The binder covered a largely helical face of the phage minor structural protein GP20, where a band of hydrophobic side chains was edged by loops and charged residues. The structures and outcomes described here were all computed, and none was tested at the bench.

Target: MSAIIINEYQELLLKKNEIEKTLPSLPEGYISTKTIKEKQYYYIQNRVNGKIVSKYLKENEVDTIKEQVELCQKYKAELPKIEARLKQLEQAAKLIDKNIARHLTLLKLSCGMDSLNDVQKERSASFANALNAIEGVYASETTERNIAKWKVGDESFISIFQSTLNMYGFTAEV

Starting binder: QREARLERIFRRIFRQLTRKRGEPTEEDRDIRYFLAAFFRQFQLIIERNDGDEDTEEKMLDFLRDLFEFIRGR

Co-folded model of the target and the binder:
């Protein structure tokens, strides 16, 4: 039961991340066709700053652009459904078990950490170091090595968190 | 200003949770690092969602709950 909720939540987080990563690179707008003397011509139309902009598509790019426009439309429709389902799972977890709810929040935060690009990962690690350094607190050498693995994509953030807890004798799964 | 206020609240909570036993252990230092990283992710969520007031309280409750869970092992 708990594994079913956790697995669906994690799958949806990964799908949401893929959509959010891919969507900015996809062409927005609609494919428009015009038939002149039985020959079809394709255009992509989009609203930019309140104006309709039409661009002619070369024959060799029509199929690719058409697929990308359709994917963009699909992802825009799916994203709010995924977000609503994630909230439903969070609410269900609260009703079932606080430990499940905690784990879903850890997955969400860790997935956010893992989706960061290299510059963003470095800034996040620097922020955590700086915040602790104000108190004279420094992470262990082992934890710094685990953070380095996370930065290069060798380990997920939740995995290095679990490894750190295991090092100190905490064996339960977070 | 929001960022500074949240940062002060986080530091206060962490001090309250670690202060009972004197000097923080190496374990406490490592756990604090991860709590700070999770706190940063919450800040980014708040900034993207225009700062839902419930999200801020949920962040603080989560960080407290997680720390107590770890210490209660």
């Amino acid at each position: 039961m708990s594994a079913i909720i956790i697995n669906e939540y994690q799958e949806l987080l990964l799908k949401k991340n893929e959509i959010e990563k891919t969507l900015p690179s996809l062409p927005e707008g609609y494919i428009s066709t015009k038939t002149i003397k039985e020959k079809q011509y394709y255009y992509i139309q989009n609203r930019v700053n309140g104006k309709i902009v039409s661009k002619y598509l070369k024959e060799n790019e029509v199929d690719t652009i058409k697929e990308q426009v359709e994917l963009c439309q699909k992802y825009k429709a799916e994203l709010p459904k995924i977000e609503a389902r994630l909230k439903q799972l969070e609410q269900a977890a609260k009703l079932i078990d606080k430990n499940i709810a905690r784990h879903l929040t850890l997955l969400k935060l860790s997935c956010g950490m893992d989706s960061l690009n290299d510059v963003q990962k470095e800034r996040s690690a620097s922020f955590a170091n700086a915040l602790n350094a104000i108190e004279g607190v420094y992470a262990s050498e082992t934890t710094e090595r685990n953070i380095a693995k996370w930065k290069v994509g060798d380990e997920s953030f939740i995995s290095i968190f679990q490894s750190t807890l295991n090092m100190y004798g905490f064996t339960a799964e977070v | 200003q929001r960022e500074a206020r949240l940062e002060r609240i986080f530091r206060r909570i962490f001090r309250q949770l670690t202060r009972k036993r004197g000097e923080p252990t190496e374990e406490d230092r490592d756990i604090r690092y991860f709590l700070a990283a999770f706190f940063r992710q919450f800040q980014l969520i708040i900034e993207r969602n225009d700062g839902d007031e419930d999200t801020e309280e949920k962040m603080l409750d989560f960080l407290r709950d997680l720390f107590e869970f770890i210490r209660g092992r």

This three-helix minibinder laid its middle helix along the band, with the other two on either side. It was 73 residues long, so every higher residue number below belongs to the target. A script chose the mutations, each time building on the baseline, the best design so far.

## R11E/A36V/F38H/Q41E

Binder R11 paired with target E135, A36 touched A128, F38 sat among L106, L109, F157 and F161, and Q41 lay against L109, G112 and M113. Predicted affinity was far lower than the baseline's, and no reliable pose emerged. Reversing a charge and putting polar histidine among hydrophobic residues were both plausible causes.

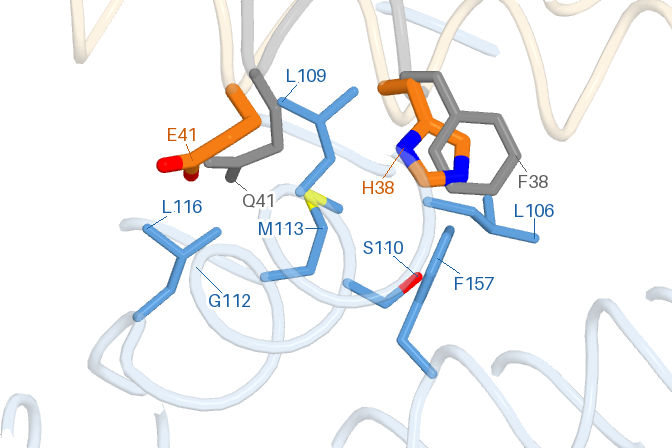
F38H and Q41E are shown near L106, L109, M113 and F157, with old side chains gray, new ones orange and target residues blue. The close-ups each come from a single predicted structure, whose polar contacts are dashed; the text goes by what most predictions agree on, which may be fewer bonds.

## E7Y/F34M/K58Y/R73L

E7 touched L131, K58 was near K94, and R73 contacted Y168 and F170. F34 nestled among T143, I147, F157, I160, F161 and T164. The mutant was a large predicted loss for binding. Y7 reached I134 and Y58 hydrogen-bonded to T105, but L73 lost contact and M34 gave up T143 and I147. Methionine may have underfilled the pocket.

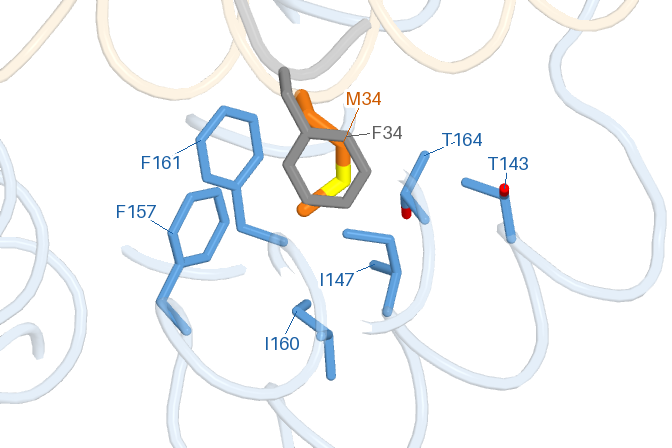
F34M sits among target T143, I147, F157 and F161.

## E26Y/F34T/R40G/L66V

Besides F34 in its pocket, this changed E26 beside S140, R40 on F127, and L66 against R102, L106 and F161. Computed affinity went down sharply, leaving no trustworthy pose. Three side chains had shrunk, probably costing packing, and glycine may have weakened the helix.

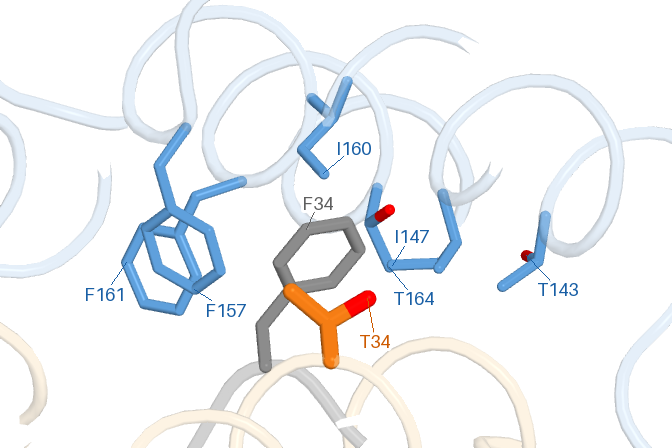
F34T is drawn with target F157, I160 and F161.

## L6M/F38L

L6 had no steady target contact, while F38 lay in the hydrophobic band. With both replaced, the binder was predicted to bind about as well. M6 stayed off the interface, and L38 kept L106, L109 and F157 while losing F161. An aromatic ring seemed optional here. The baseline stood.

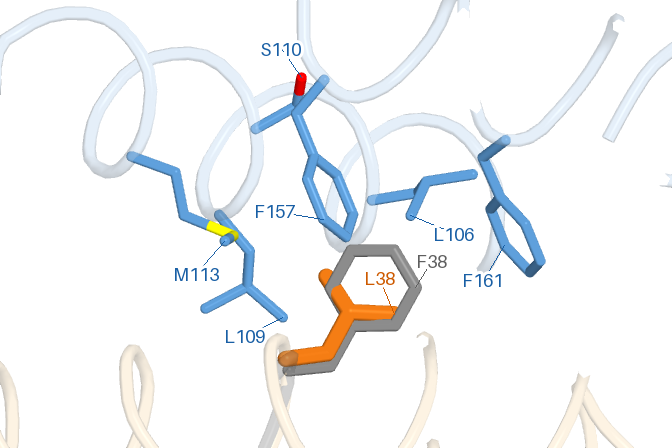
F38L faces target L106, L109, F157 and F161.

## E26Y/R73K

E26 rested on S140, and R73 touched F170 and hydrogen-bonded to the Y168 backbone. This mutant had lower modelled affinity. Y26 only grazed Y168 and K73 made no lasting contact, so either loss could have mattered.

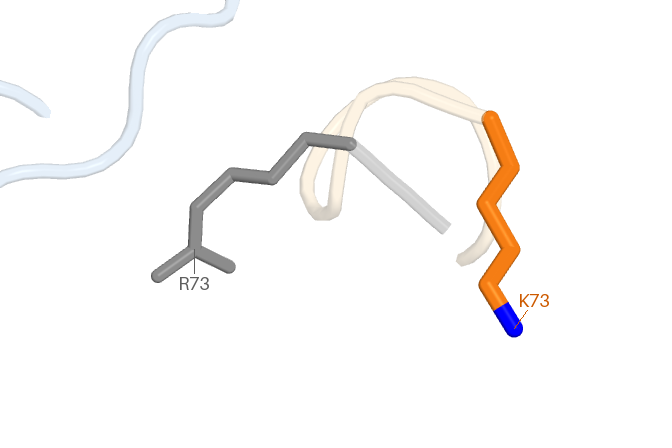
R73K is shown with the old binder laid onto the new pose and no target residue close enough to draw.

## E26D/R32K/Q41L/R73L

E26 touched S140, Q41 lay by M113, and R73 held Y168. R32 hydrogen-bonded to N132 and touched E135 and V137. The set was a heavy predicted loss. Without a dependable pose, contacts could not explain it.

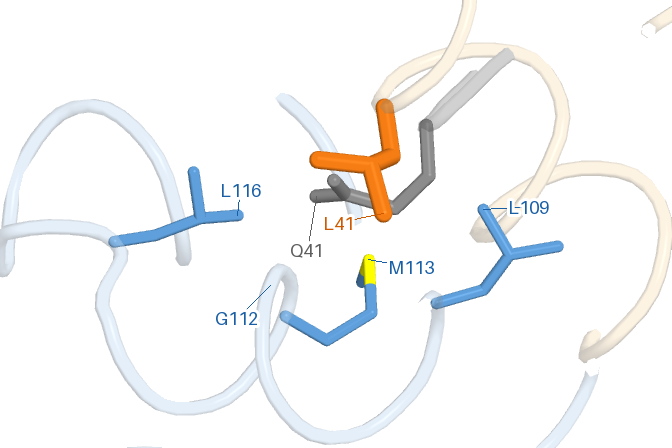
Q41L lies beside target L109, G112 and M113.

## F10I/R11K/R32H/A37E

F10 and R11 leaned on L131, R32 bonded to N132, and little A37 faced F157. Expected affinity went down. H32 kept its hydrogen bond and E37 made one to S124, but I10 lost contact and K11 no longer formed the E135 salt bridge. E37 may also have crowded neighboring Y33, which lost contacts.

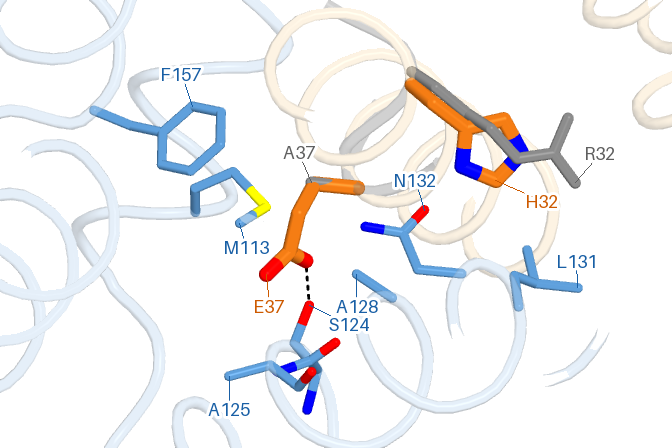
A37E and R32H appear with target S124, N132 and F157.

## E26Q/E27R/F38M/F69Y

E26 touched S140, E27 touched Y168, F38 lay in the band, and F69 rested on R102 and F170. The binder was predicted to bind much as before, and the baseline stayed. Q26 and Y69 added hydrogen bonds to the target backbone, while R27 kept Y168. M38 traded F161 for M113, again suggesting that a nonpolar chain could replace the ring.

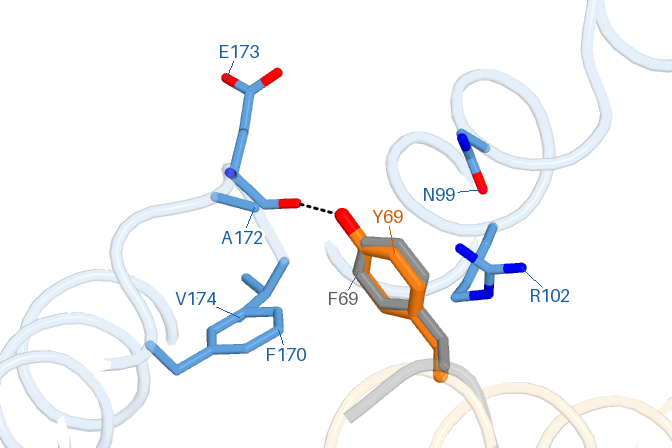
F69Y is drawn near target R102, F170, E173 and V174.

## F14L/A36T

F14 had no steady target contact, and A36 touched only A128. Predicted affinity was higher, and this became the baseline. L14 merely brushed N132, but T36 packed against F127, A128 and L131 and hydrogen-bonded to N132. Threonine's methyl and hydroxyl apparently suited this mixed patch, though its effect was not isolated.

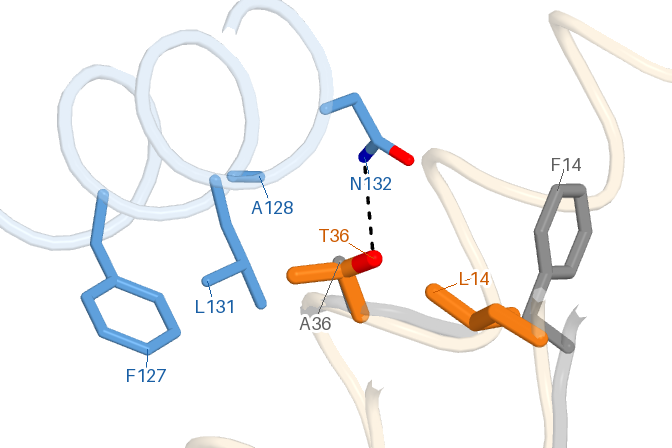
A36T and F14L are shown with target F127, A128, L131 and N132.

## E3R/E27K/I31Y/R32A

In the new baseline, E3 and I31 made no steady contact, E27 touched Y168, and R32 contacted N132 and V137. The four mutations were a predicted gain and were carried forward. R3 stayed free, K27 kept Y168, and A32 kept V137. Y31 spread across T164, L165 and Y168, which may have helped, while T36 could bond to N132 without arginine's assistance.

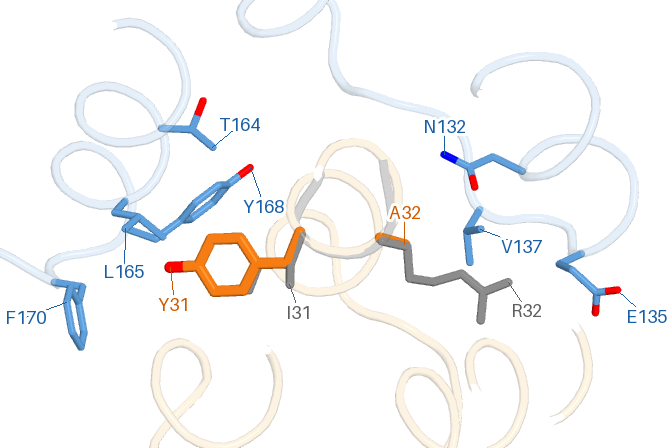
I31Y and R32A appear among target V137, T164, L165 and Y168.

## I45K/D65E

I45 packed against K108, and D65 was just within reach of K98. Under these mutations, computed affinity fell steeply. E65 formed salt bridges with K98 and R102, but K45 put a positive charge beside K108. Repulsion and lost packing probably outweighed the new pairs.

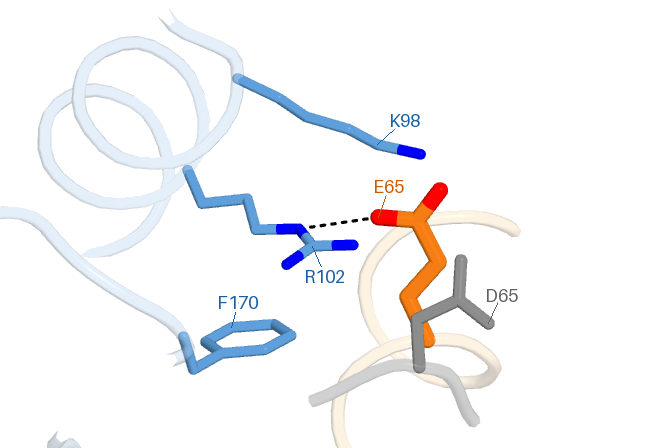
D65E is drawn with target K98, R102 and F170.

## E7I/Y31W/F38Y/F42H

E7 touched F127, Y31 covered T164, L165 and Y168, F38 lay in the band, and F42 met T105 and L109. The resulting binder was predicted to bind far worse. I7 only skimmed L131, W31 traded Y168 for F161, and H42 lost T105. Y38 hydrogen-bonded to S110 but lost F161. Polar groups at 38 and 42 may have been costly to bury.

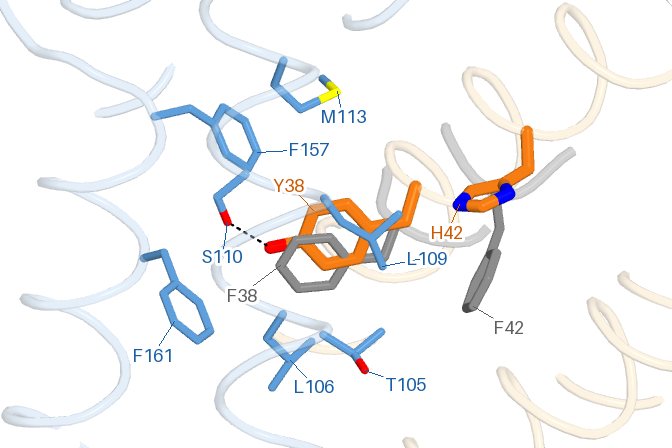
F38Y and F42H face target L106, L109, S110 and F157.

## E26L/A32K/F42V/L66I

E26 touched S140, A32 touched V137, F42 met T105 and L109, and L66 rested on L106. Modelled affinity was lower. L26 kept its contacts, K32 paired with E135, and I66 added R102. However, V42 lost T105 and the first helix slipped off F127 and L131, perhaps outweighing those additions.

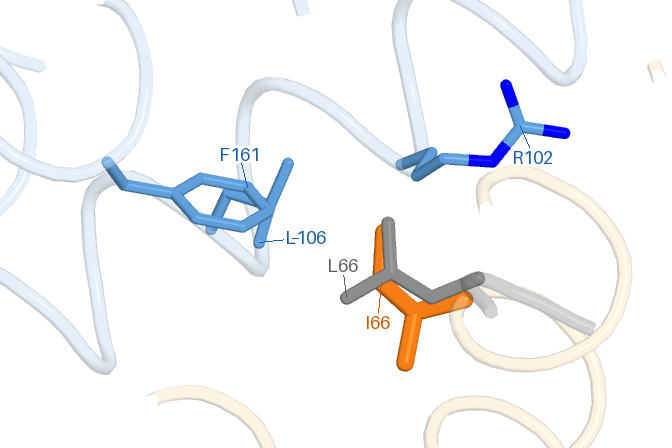
L66I sits near target R102, L106 and F161.

## A37R/F62A

A37 faced F157, and F62 covered R102, T105 and L106. The pair was a predicted loss for binding. R37 reached A125, A128 and W150, while A62 scarcely met T105. A bulky charge in a hydrophobic spot, or the missing ring, could have been responsible.

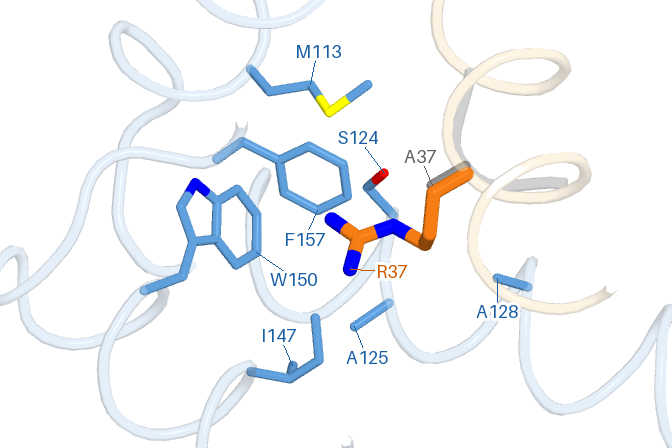
A37R is shown among target A125, A128, W150 and F157.

## F34R/F42E/I45K/F62M

F34 filled its pocket, F42 and F62 flanked T105, and I45 met K108. Expected affinity dropped a long way, with no credible pose. Three hydrophobic contacts had become charged, which probably made them hard to bury.

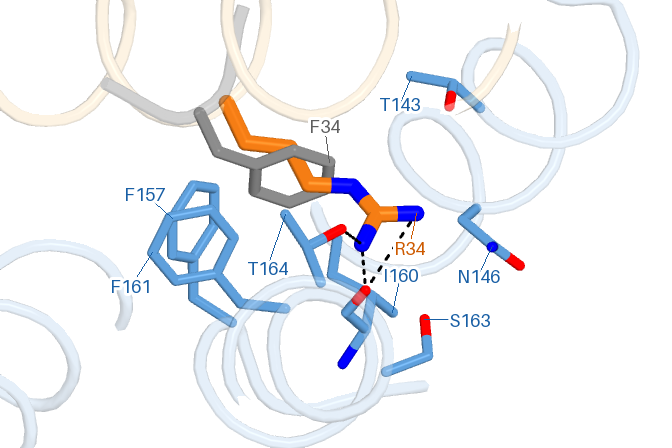
F34R is drawn against target F157, I160, F161 and T164.

## E26H/Q41L

E26 touched S140 and bonded through its backbone to Y168, while Q41 lay against L109, G112 and M113. With this pair in place, predicted binding was much weaker. H26 kept the backbone bond but left S140, as did binder D30. L41 kept all three neighbors, so contacts did little to explain the size of the drop.

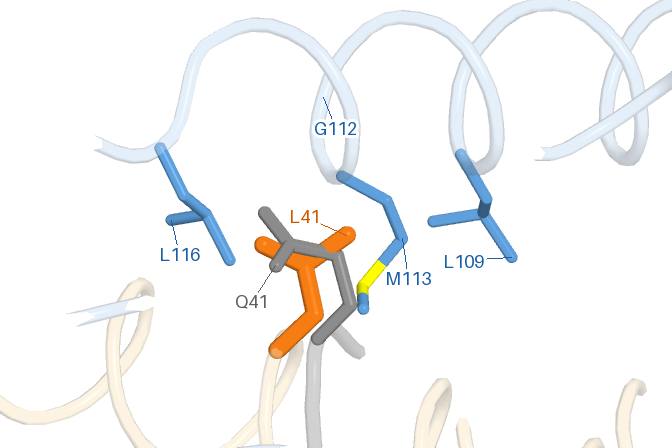
Q41L appears with target L109, G112, M113 and L116.

## R29K/Y33F/F62R/F69Y

R29 lay on V137 and Y138, Y33 touched A128, A139 and I147, and F62 and F69 shared R102. Predicted affinity was similar, so the baseline was kept. K29 held its contacts, F33 reached F157, and Y69 added N99 and L106. R62 hardly touched the target, suggesting that the ring at 62 was dispensable or that the other changes compensated.

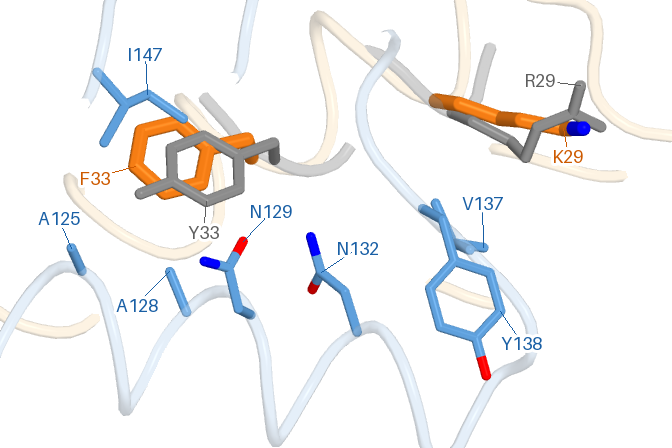
Y33F and R29K are shown near target A128, V137, Y138 and I147.

## R11W/R29Y

R11 packed on L131 and paired with E135, and R29 covered V137 and Y138. The mutant was a large computed loss. W11 kept only L131, and Y29 shifted from Y138 toward N132 and E135. Removing two positive charges near acidic E135 was a likely cause.

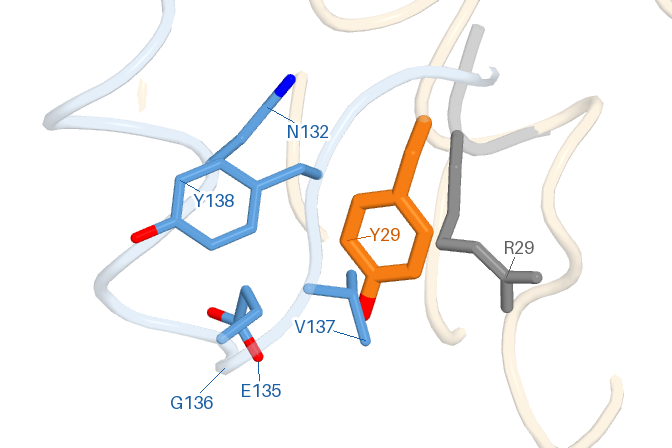
R29Y lies among target N132, E135, V137 and Y138.

## What the predictions favored

The best design combined F14L/A36T with E3R/E27K/I31Y/R32A. It had a confidently modelled interface and was predicted to bind far better than the start.

Final binder: QRRARLERIFRRILRQLTRKRGEPTEKDRDYAYFLTAFFRQFQLIIERNDGDEDTEEKMLDFLRDLFEFIRGR

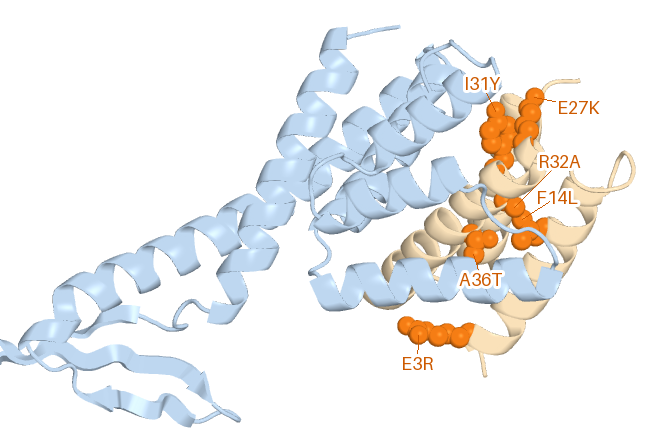
The final complex shows the target in pale blue, the binder in pale orange and the side chains changed from the start as orange spheres.

Every mutant carried several changes, so these preferences are inferences. The predictions favored a hydrophobic middle helix: phenylalanine at binder position 34 against target F157, I160 and F161, phenylalanine, leucine or methionine at 38, and phenylalanine at 42 on L109. Position 33 accepted tyrosine or phenylalanine, while 37 did best small and 41 as glutamine.

Around that core, they favored threonine at 36 beside N132, tyrosine at 31 over L165 and Y168, and alanine at 32. The best design also kept R11 paired with E135, a positive side chain at 29, and D30 hydrogen-bonded to S140, T143 and Y168. The predictions argued against shrinking F34, putting polar or charged groups into the hydrophobic band, and placing lysine at 45 beside K108. New salt bridges at the rim did not rescue designs that gave up packing elsewhere.